Designing a minibinder for an archaeal TRM61 protein

How can a small helical protein cover a surface where oily side chains lie among charges and exposed backbone? Burying the oily groups is rewarded, but polar groups stripped of water need new partners. The target posing this problem is the tRNA (adenine(58)-N(1))-methyltransferase catalytic subunit TRM61 C-terminal domain-containing protein from unclassified Candidatus Micrarchaeota.

Target sequence: MFPQGFHRKLKRGPAVVLPKDLGSVLARAGLQHGDVVLDAGAGSGWAAIAWGLAVAPNGRVHSFERRPEFADLAEGNVRRAGLEGVVKIVRGSAFKGFKGEADFVFLDCGDSNKLVKRAATRMKQGGLLVGYTPHSEQMRAFVNAGLKAGLVLEECVENMERQWLVREQGCRPVNIGLIHTAFLIFMRKPAVAVPAASKAAQPTA

Starting binder, 79 residues: DEEEELFESFMARFEPDLASLSPEKREQVRDQMRRLFDIMPDEIKKYASSEEEKEERRRSFRGYFREFALILIRRLRNS

Modelled complex:
């Protein structure tokens, strides 16, 4: 017997990047106006909107979504936000049709490790690739794909946030045991490499 | 109304930061945040099926709006 989905008319919304993780990414990405962003797994478009706000007015966000219902949702949200001049929801396979080079790539989709090489070939030197994965096996696969594509691992983190109710008489945690976790993976496309001869002349410390 | 009071209460948190912007830039921030704030009820109505899920989505959106406001203010301060 299939679960509730067969008997319900309600749509399941897309999973969204939690605000604690979005903030962590923004703090590290250093997005500036004029930057070019690639985003895959647009979902509701909220992360893409964040990127769009950061890179406006001259920057561009290309946010890819294969599922038509979520692409419709994201496009609607972008339009209502007044950001259709900066954020483009692209329907279909990630990064197909994109011309140019990205400063920042954000991957939040179930098969993100399979997109890492495709992302790396579209990144500027010095560009940042971020993965958002729910499981450590996916994190490992993502990192391995990035290293194979010539990217450098900068860090992997897991952000944990617990809210507290603070009252005059005392404090207690809210939503005990319902801490959402995901792994954030930060990988950099290196700048032009220092020639090997120059590296051989450097002192070892 | 309740939504308008919530929006104004949210924006009040940023008044010191907004004060550093020209009146035109302050208006740009408020206009943008209003657009973003108005999207939230429709998405909650469409996708949340329980009161617990509604509250979780409201909490997530408050976090997003905080990040959006900080992005906008920083960008406009530096432009």

All structures and outcomes here are computed, and none is confirmed by experiment. Each mutant is built from and compared with the parent, the best design so far. Edited residues belong to the binder, and the residues they touch belong to the target.

What happens on changing Tyr64 to Thr? This helix 3 tyrosine rests against target Val17, Pro19, Leu22 and Trp46 and hydrogen-bonds to the Val17 backbone.

Result: The edit is computed to be strongly unfavorable, and no reliable binding arrangement emerges. Threonine is probably too small to replace the ring.

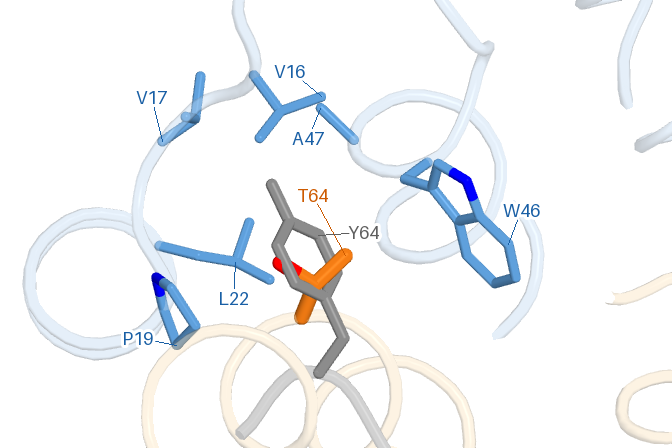
Tyr64 to Thr, overlaid on the parent's pose near target Val17, Pro19, Leu22 and Trp46, with the old side chain gray, the new one orange and target residues blue. In every panel, a dashed line is a polar contact in that particular model; the description keeps to bonds found in a majority of the models.

What about Ile71 to Thr, further along helix 3, where isoleucine meets target Leu26, Ala50, Leu53 and Ala54?

Result: This is computed to be highly unfavorable, leaving the binder's placement uncertain. Threonine likely covers less of this nonpolar patch while burying an unpartnered hydroxyl.

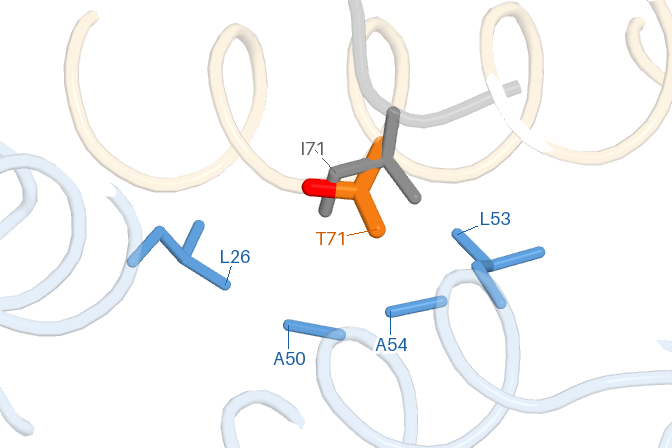
Ile71 to Thr, overlaid on the parent's pose beside target Leu26, Ala50, Leu53 and Ala54.

How do Arg59 to His, Tyr64 to Glu and Arg74 to Ile fare together in helix 3? Arg59 grazes target Gln163, Tyr64 lies by Pro19 and Trp46, and Arg74 has no lasting partner.

Result: The trio is computed to be very unfavorable, with no dependable pose. Replacing the ring with a charge is a plausible cause, but no edit is isolated.

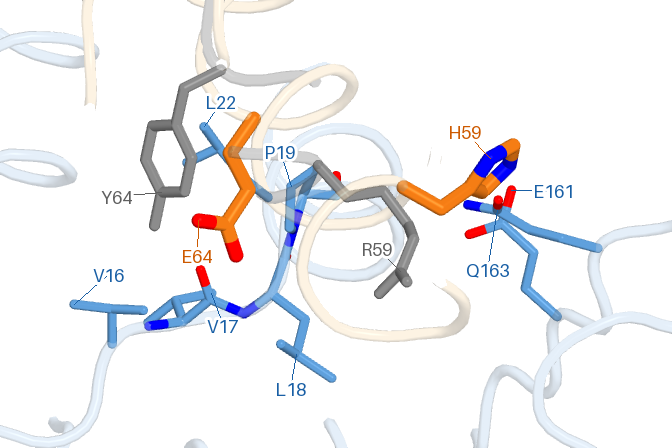
Tyr64 to Glu and Arg59 to His, overlaid on the parent's pose near target Val17, Pro19, Leu22 and Gln163.

In helix 2, a lysine sits near the similarly charged target Lys11. What follows from Lys46 to Glu?

Result: Reversing the charge is computed to be unfavorable. The glutamate only brushes target Lys9, and binder Tyr47 loses target Arg12. Any relief from repulsion seems insufficient to offset that loss.

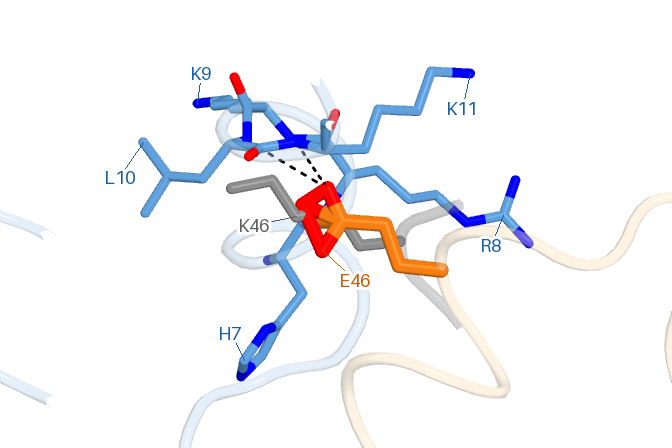
Lys46 to Glu, with the parent overlaid on the new pose, near target Lys9, Leu10 and Lys11.

Asp42 in helix 2 forms a salt bridge with target Arg80. What does Asp42 to Glu do?

Result: It is computed to be roughly neutral. The longer acid hardly meets Arg80, and binder Tyr47 leaves target Lys11, suggesting that neither contact is decisive.

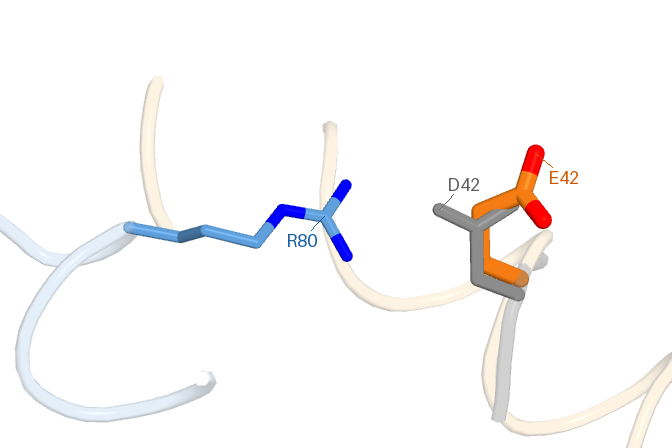
Asp42 to Glu beside target Arg80.

What comes of combining Tyr47 to Asp, Tyr64 to Met and Glu67 to Tyr? Tyr47 in helix 2 contacts target Lys11, Arg12, Gly13 and Leu73. In helix 3, Tyr64 bonds to Val17 and, like Glu67, touches Leu22.

Result: This mutant is computed to be strongly unfavorable. The binder shifts, Asp47 finds no stable partner, and Tyr67 meets target Leu26. Met64 keeps Pro19, Leu22 and Trp46 but loses Val17. Removing the original rings may be responsible, though the effects cannot be separated.

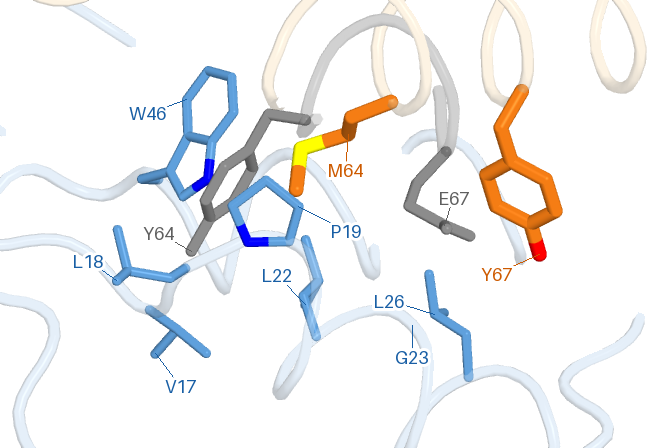
Tyr64 to Met and Glu67 to Tyr near target Val17, Pro19, Leu22, Leu26 and Trp46.

Leu72 in helix 3 leans on target Leu53. How does Leu72 to Asn turn out?

Result: The swap is computed to be very unfavorable, and the complex becomes uncertain. A polar amide probably suits this oily contact poorly, and may also weaken the helix.

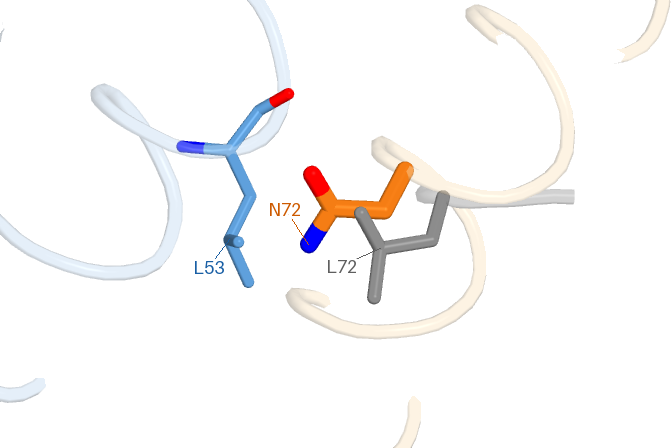
Leu72 to Asn, overlaid on the parent's pose beside target Leu53.

What of Glu43 to Ile, Ser49 to Glu and Glu56 to Ser? Glu43 in helix 2 hydrogen-bonds to target Ser44, Trp46 and Asn77. Loop residue Ser49 skims Leu10, while Glu56 in helix 3 makes no persistent contact.

Result: Together they are computed to be highly unfavorable, with no trustworthy placement. Isoleucine cannot make those hydrogen bonds, a likely cost, although the other edits may contribute.

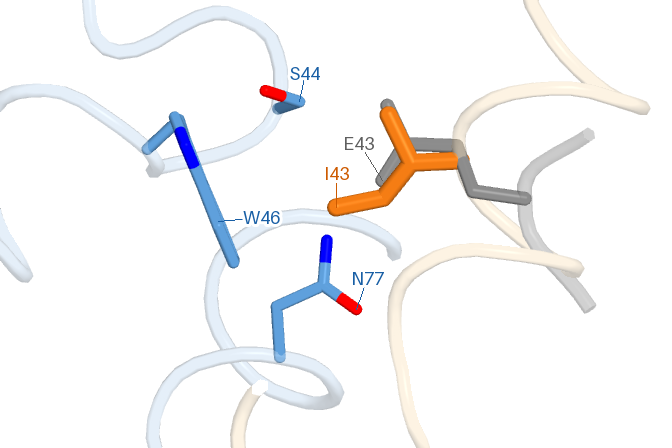
Glu43 to Ile beside target Ser44, Trp46 and Asn77.

What if the only edit is Tyr47 to Phe, removing the hydroxyl from the ring against target Lys11, Arg12, Gly13 and Leu73?

Result: This small edit is computed to be strongly unfavorable, and no clear pose remains. The contacts do not explain why, since the hydroxyl shows no hydrogen bond to the target.

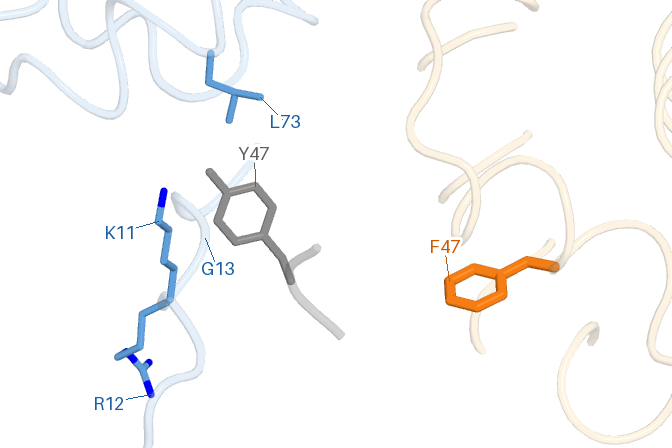
Tyr47 to Phe, overlaid on the parent's pose near target Lys11, Arg12, Gly13 and Leu73.

And if Tyr47 to Phe comes with Phe68 to Met and Arg74 to Lys? In helix 3, Phe68 sits against target Trp46, Ile49, Ala50 and Leu53, while Arg74 has no regular partner.

Result: The combination is computed to be favorable and becomes the parent. Met68 keeps the same neighbors, Phe47 retains Leu73, and Lys74 stays free. Binder Tyr64 gains target Val16, and binder Arg75 bonds to the backbone of target Ala56. Flexible methionine may seat the helix better, but its contribution is not isolated.

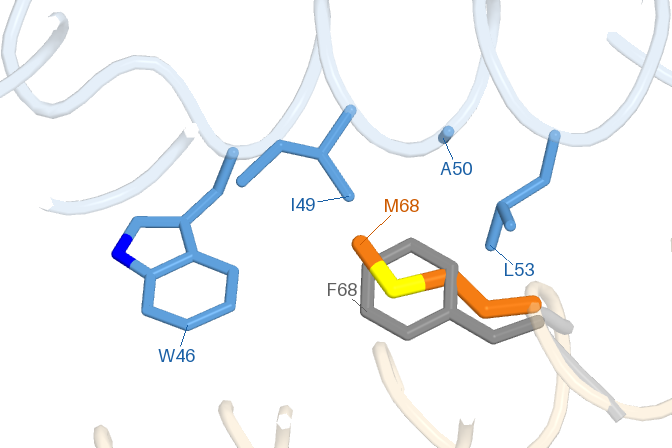
Phe68 to Met among target Trp46, Ile49, Ala50 and Leu53.

Leu36 in helix 2 contacts target Ala81. What is the effect of Leu36 to Ile?

Result: Computed to be favorable, this edit is carried forward. Ile36 lightly touches target Ile49, Leu53 and Ala81, while binder Ile39, Tyr64 and Phe65 lose contact with target Ala81, Val16 and Trp46, respectively. These changes do not explain the gain.

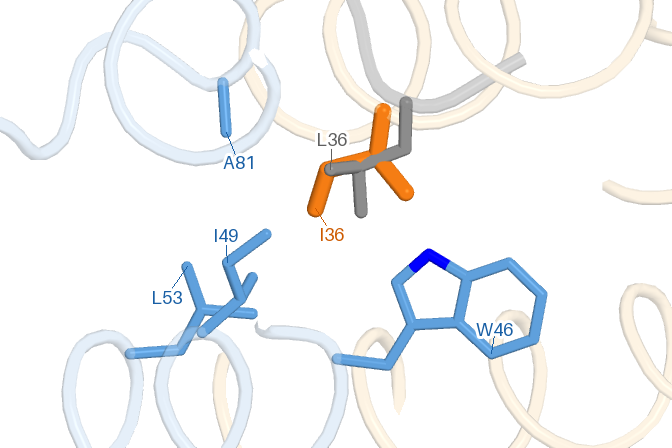
Leu36 to Ile near target Trp46, Ile49, Leu53 and Ala81.

Ser60 in helix 3 now just grazes target Pro19. How does Ser60 to Leu fare?

Result: The mutant is computed to be favorable and takes over as parent. Leu60 nestles against target Phe6 and Pro19, and binder Arg59 also reaches Phe6, though binder Phe47 loses target Pro14. Leucine probably helps by burying more nonpolar surface.

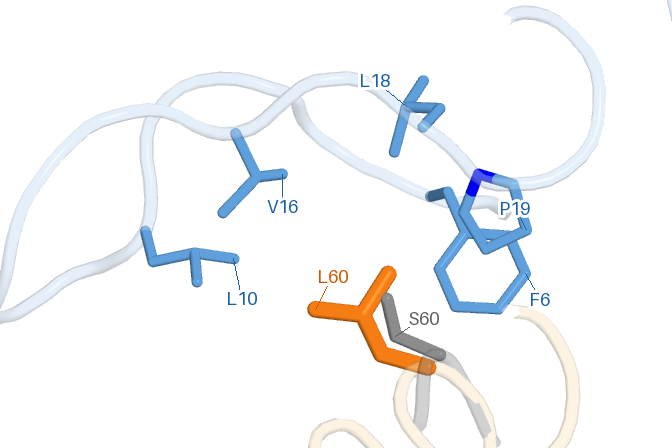
Ser60 to Leu near target Phe6, Leu18 and Pro19.

What does Tyr64 to Phe do, given that the tyrosine bonds to the target's Val17 backbone and touches Pro19, Leu22 and Trp46?

Result: The edit is computed to be about neutral, so the parent stays. Phe64 keeps the ring's contacts and lies against Val16 and Val17. Binder Leu72 gains target Leu53, while binder Arg59 loses Phe6. The ring appears to matter more than the hydrogen bond.

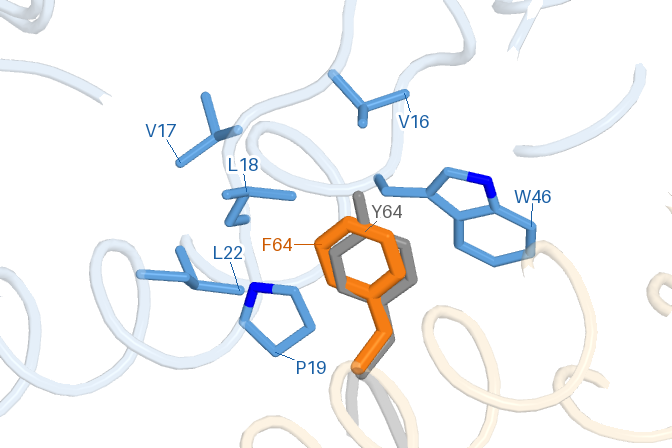
Tyr64 to Phe among target Val16, Val17, Pro19, Leu22 and Trp46.

And Tyr64 to Arg, starting from those same contacts?

Result: Arginine is computed to be highly unfavorable, with no convincing pose. A flexible, charged chain is likely a poor substitute for a ring among nonpolar neighbors.

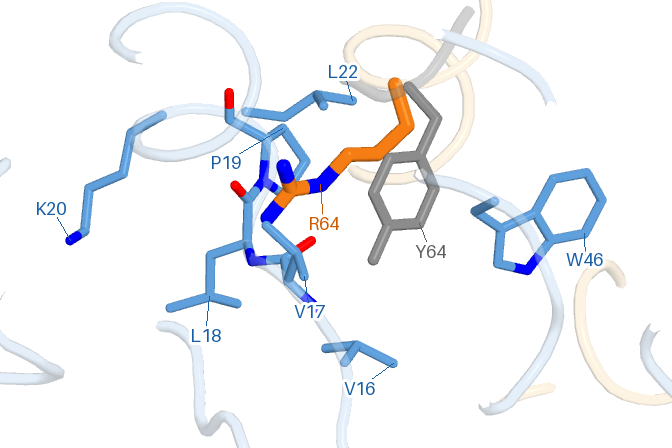
Tyr64 to Arg, overlaid on the parent's pose near target Val17, Pro19, Leu22 and Trp46.

What happens with Glu43 to Thr, Glu52 to Gln and Glu67 to Leu? Glu43 touches and hydrogen-bonds to target Trp46. In helix 3, Glu52 brushes Met1 and Glu67 rests on Gly23.

Result: The set is computed to be very unfavorable. Thr43 scarcely reaches Trp46, Gln52 has no stable partner, and binder Arg75 loses target Ala54. Leu67 covers Pro19, Leu22 and Gly23, and binder Leu60 and Ile71 gain target Leu18 and Leu53, respectively. The lost hydrogen bond may outweigh this added packing, though no single edit can be blamed.

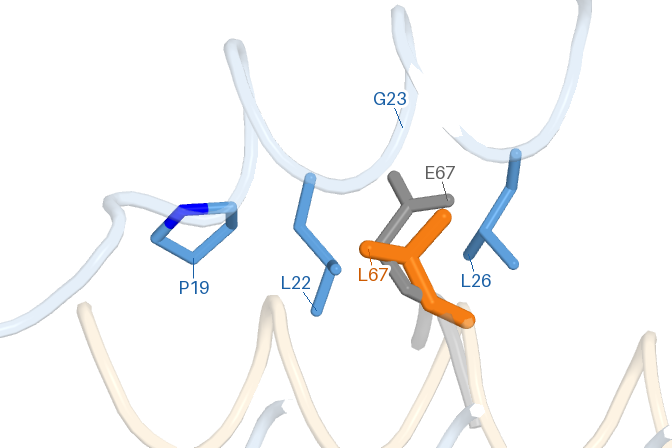
Glu67 to Leu near target Pro19, Leu22, Gly23 and Leu26.

The best design overall carries Leu36 to Ile, Tyr47 to Phe, Ser60 to Leu, Phe68 to Met and Arg74 to Lys. It is computed to be far more favorable than the start, with a confidently predicted interface.

Final sequence: DEEEELFESFMARFEPDLASLSPEKREQVRDQMRRIFDIMPDEIKKFASSEEEKEERRRLFRGYFREMALILIKRLRNS

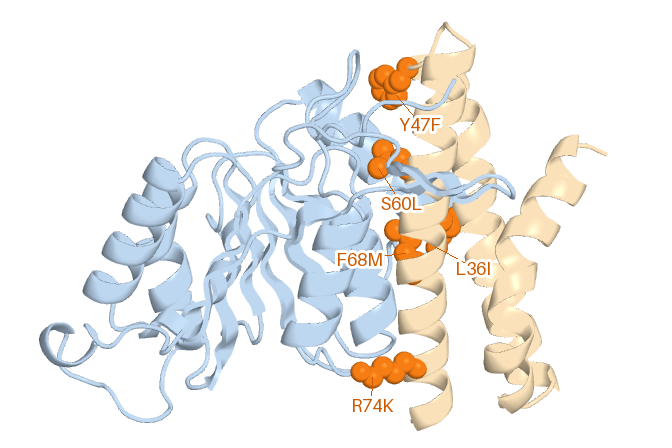
The final complex, with the target pale blue, the binder pale orange and side chains that differ from the start as orange spheres.

What, then, does this target want? The predictions favor a nonpolar face on binder helix 3: leucine at 60 against target Phe6 and Pro19, an aromatic ring at 64 by Leu22 and Trp46, and hydrophobic residues at 71 and 72 around the Leu53 patch. Methionine at 68 and phenylalanine at 47 are supported only as a set with lysine at 74. In helix 2, they favor isoleucine at 36 and, on evidence from combined edits, a glutamate at 43 that hydrogen-bonds to target Trp46. Either acid serves at 42.

The predictions argue against small or charged residues at binder position 64, polar residues at 71 or 72, glutamate at 46, and phenylalanine at 47 on its own.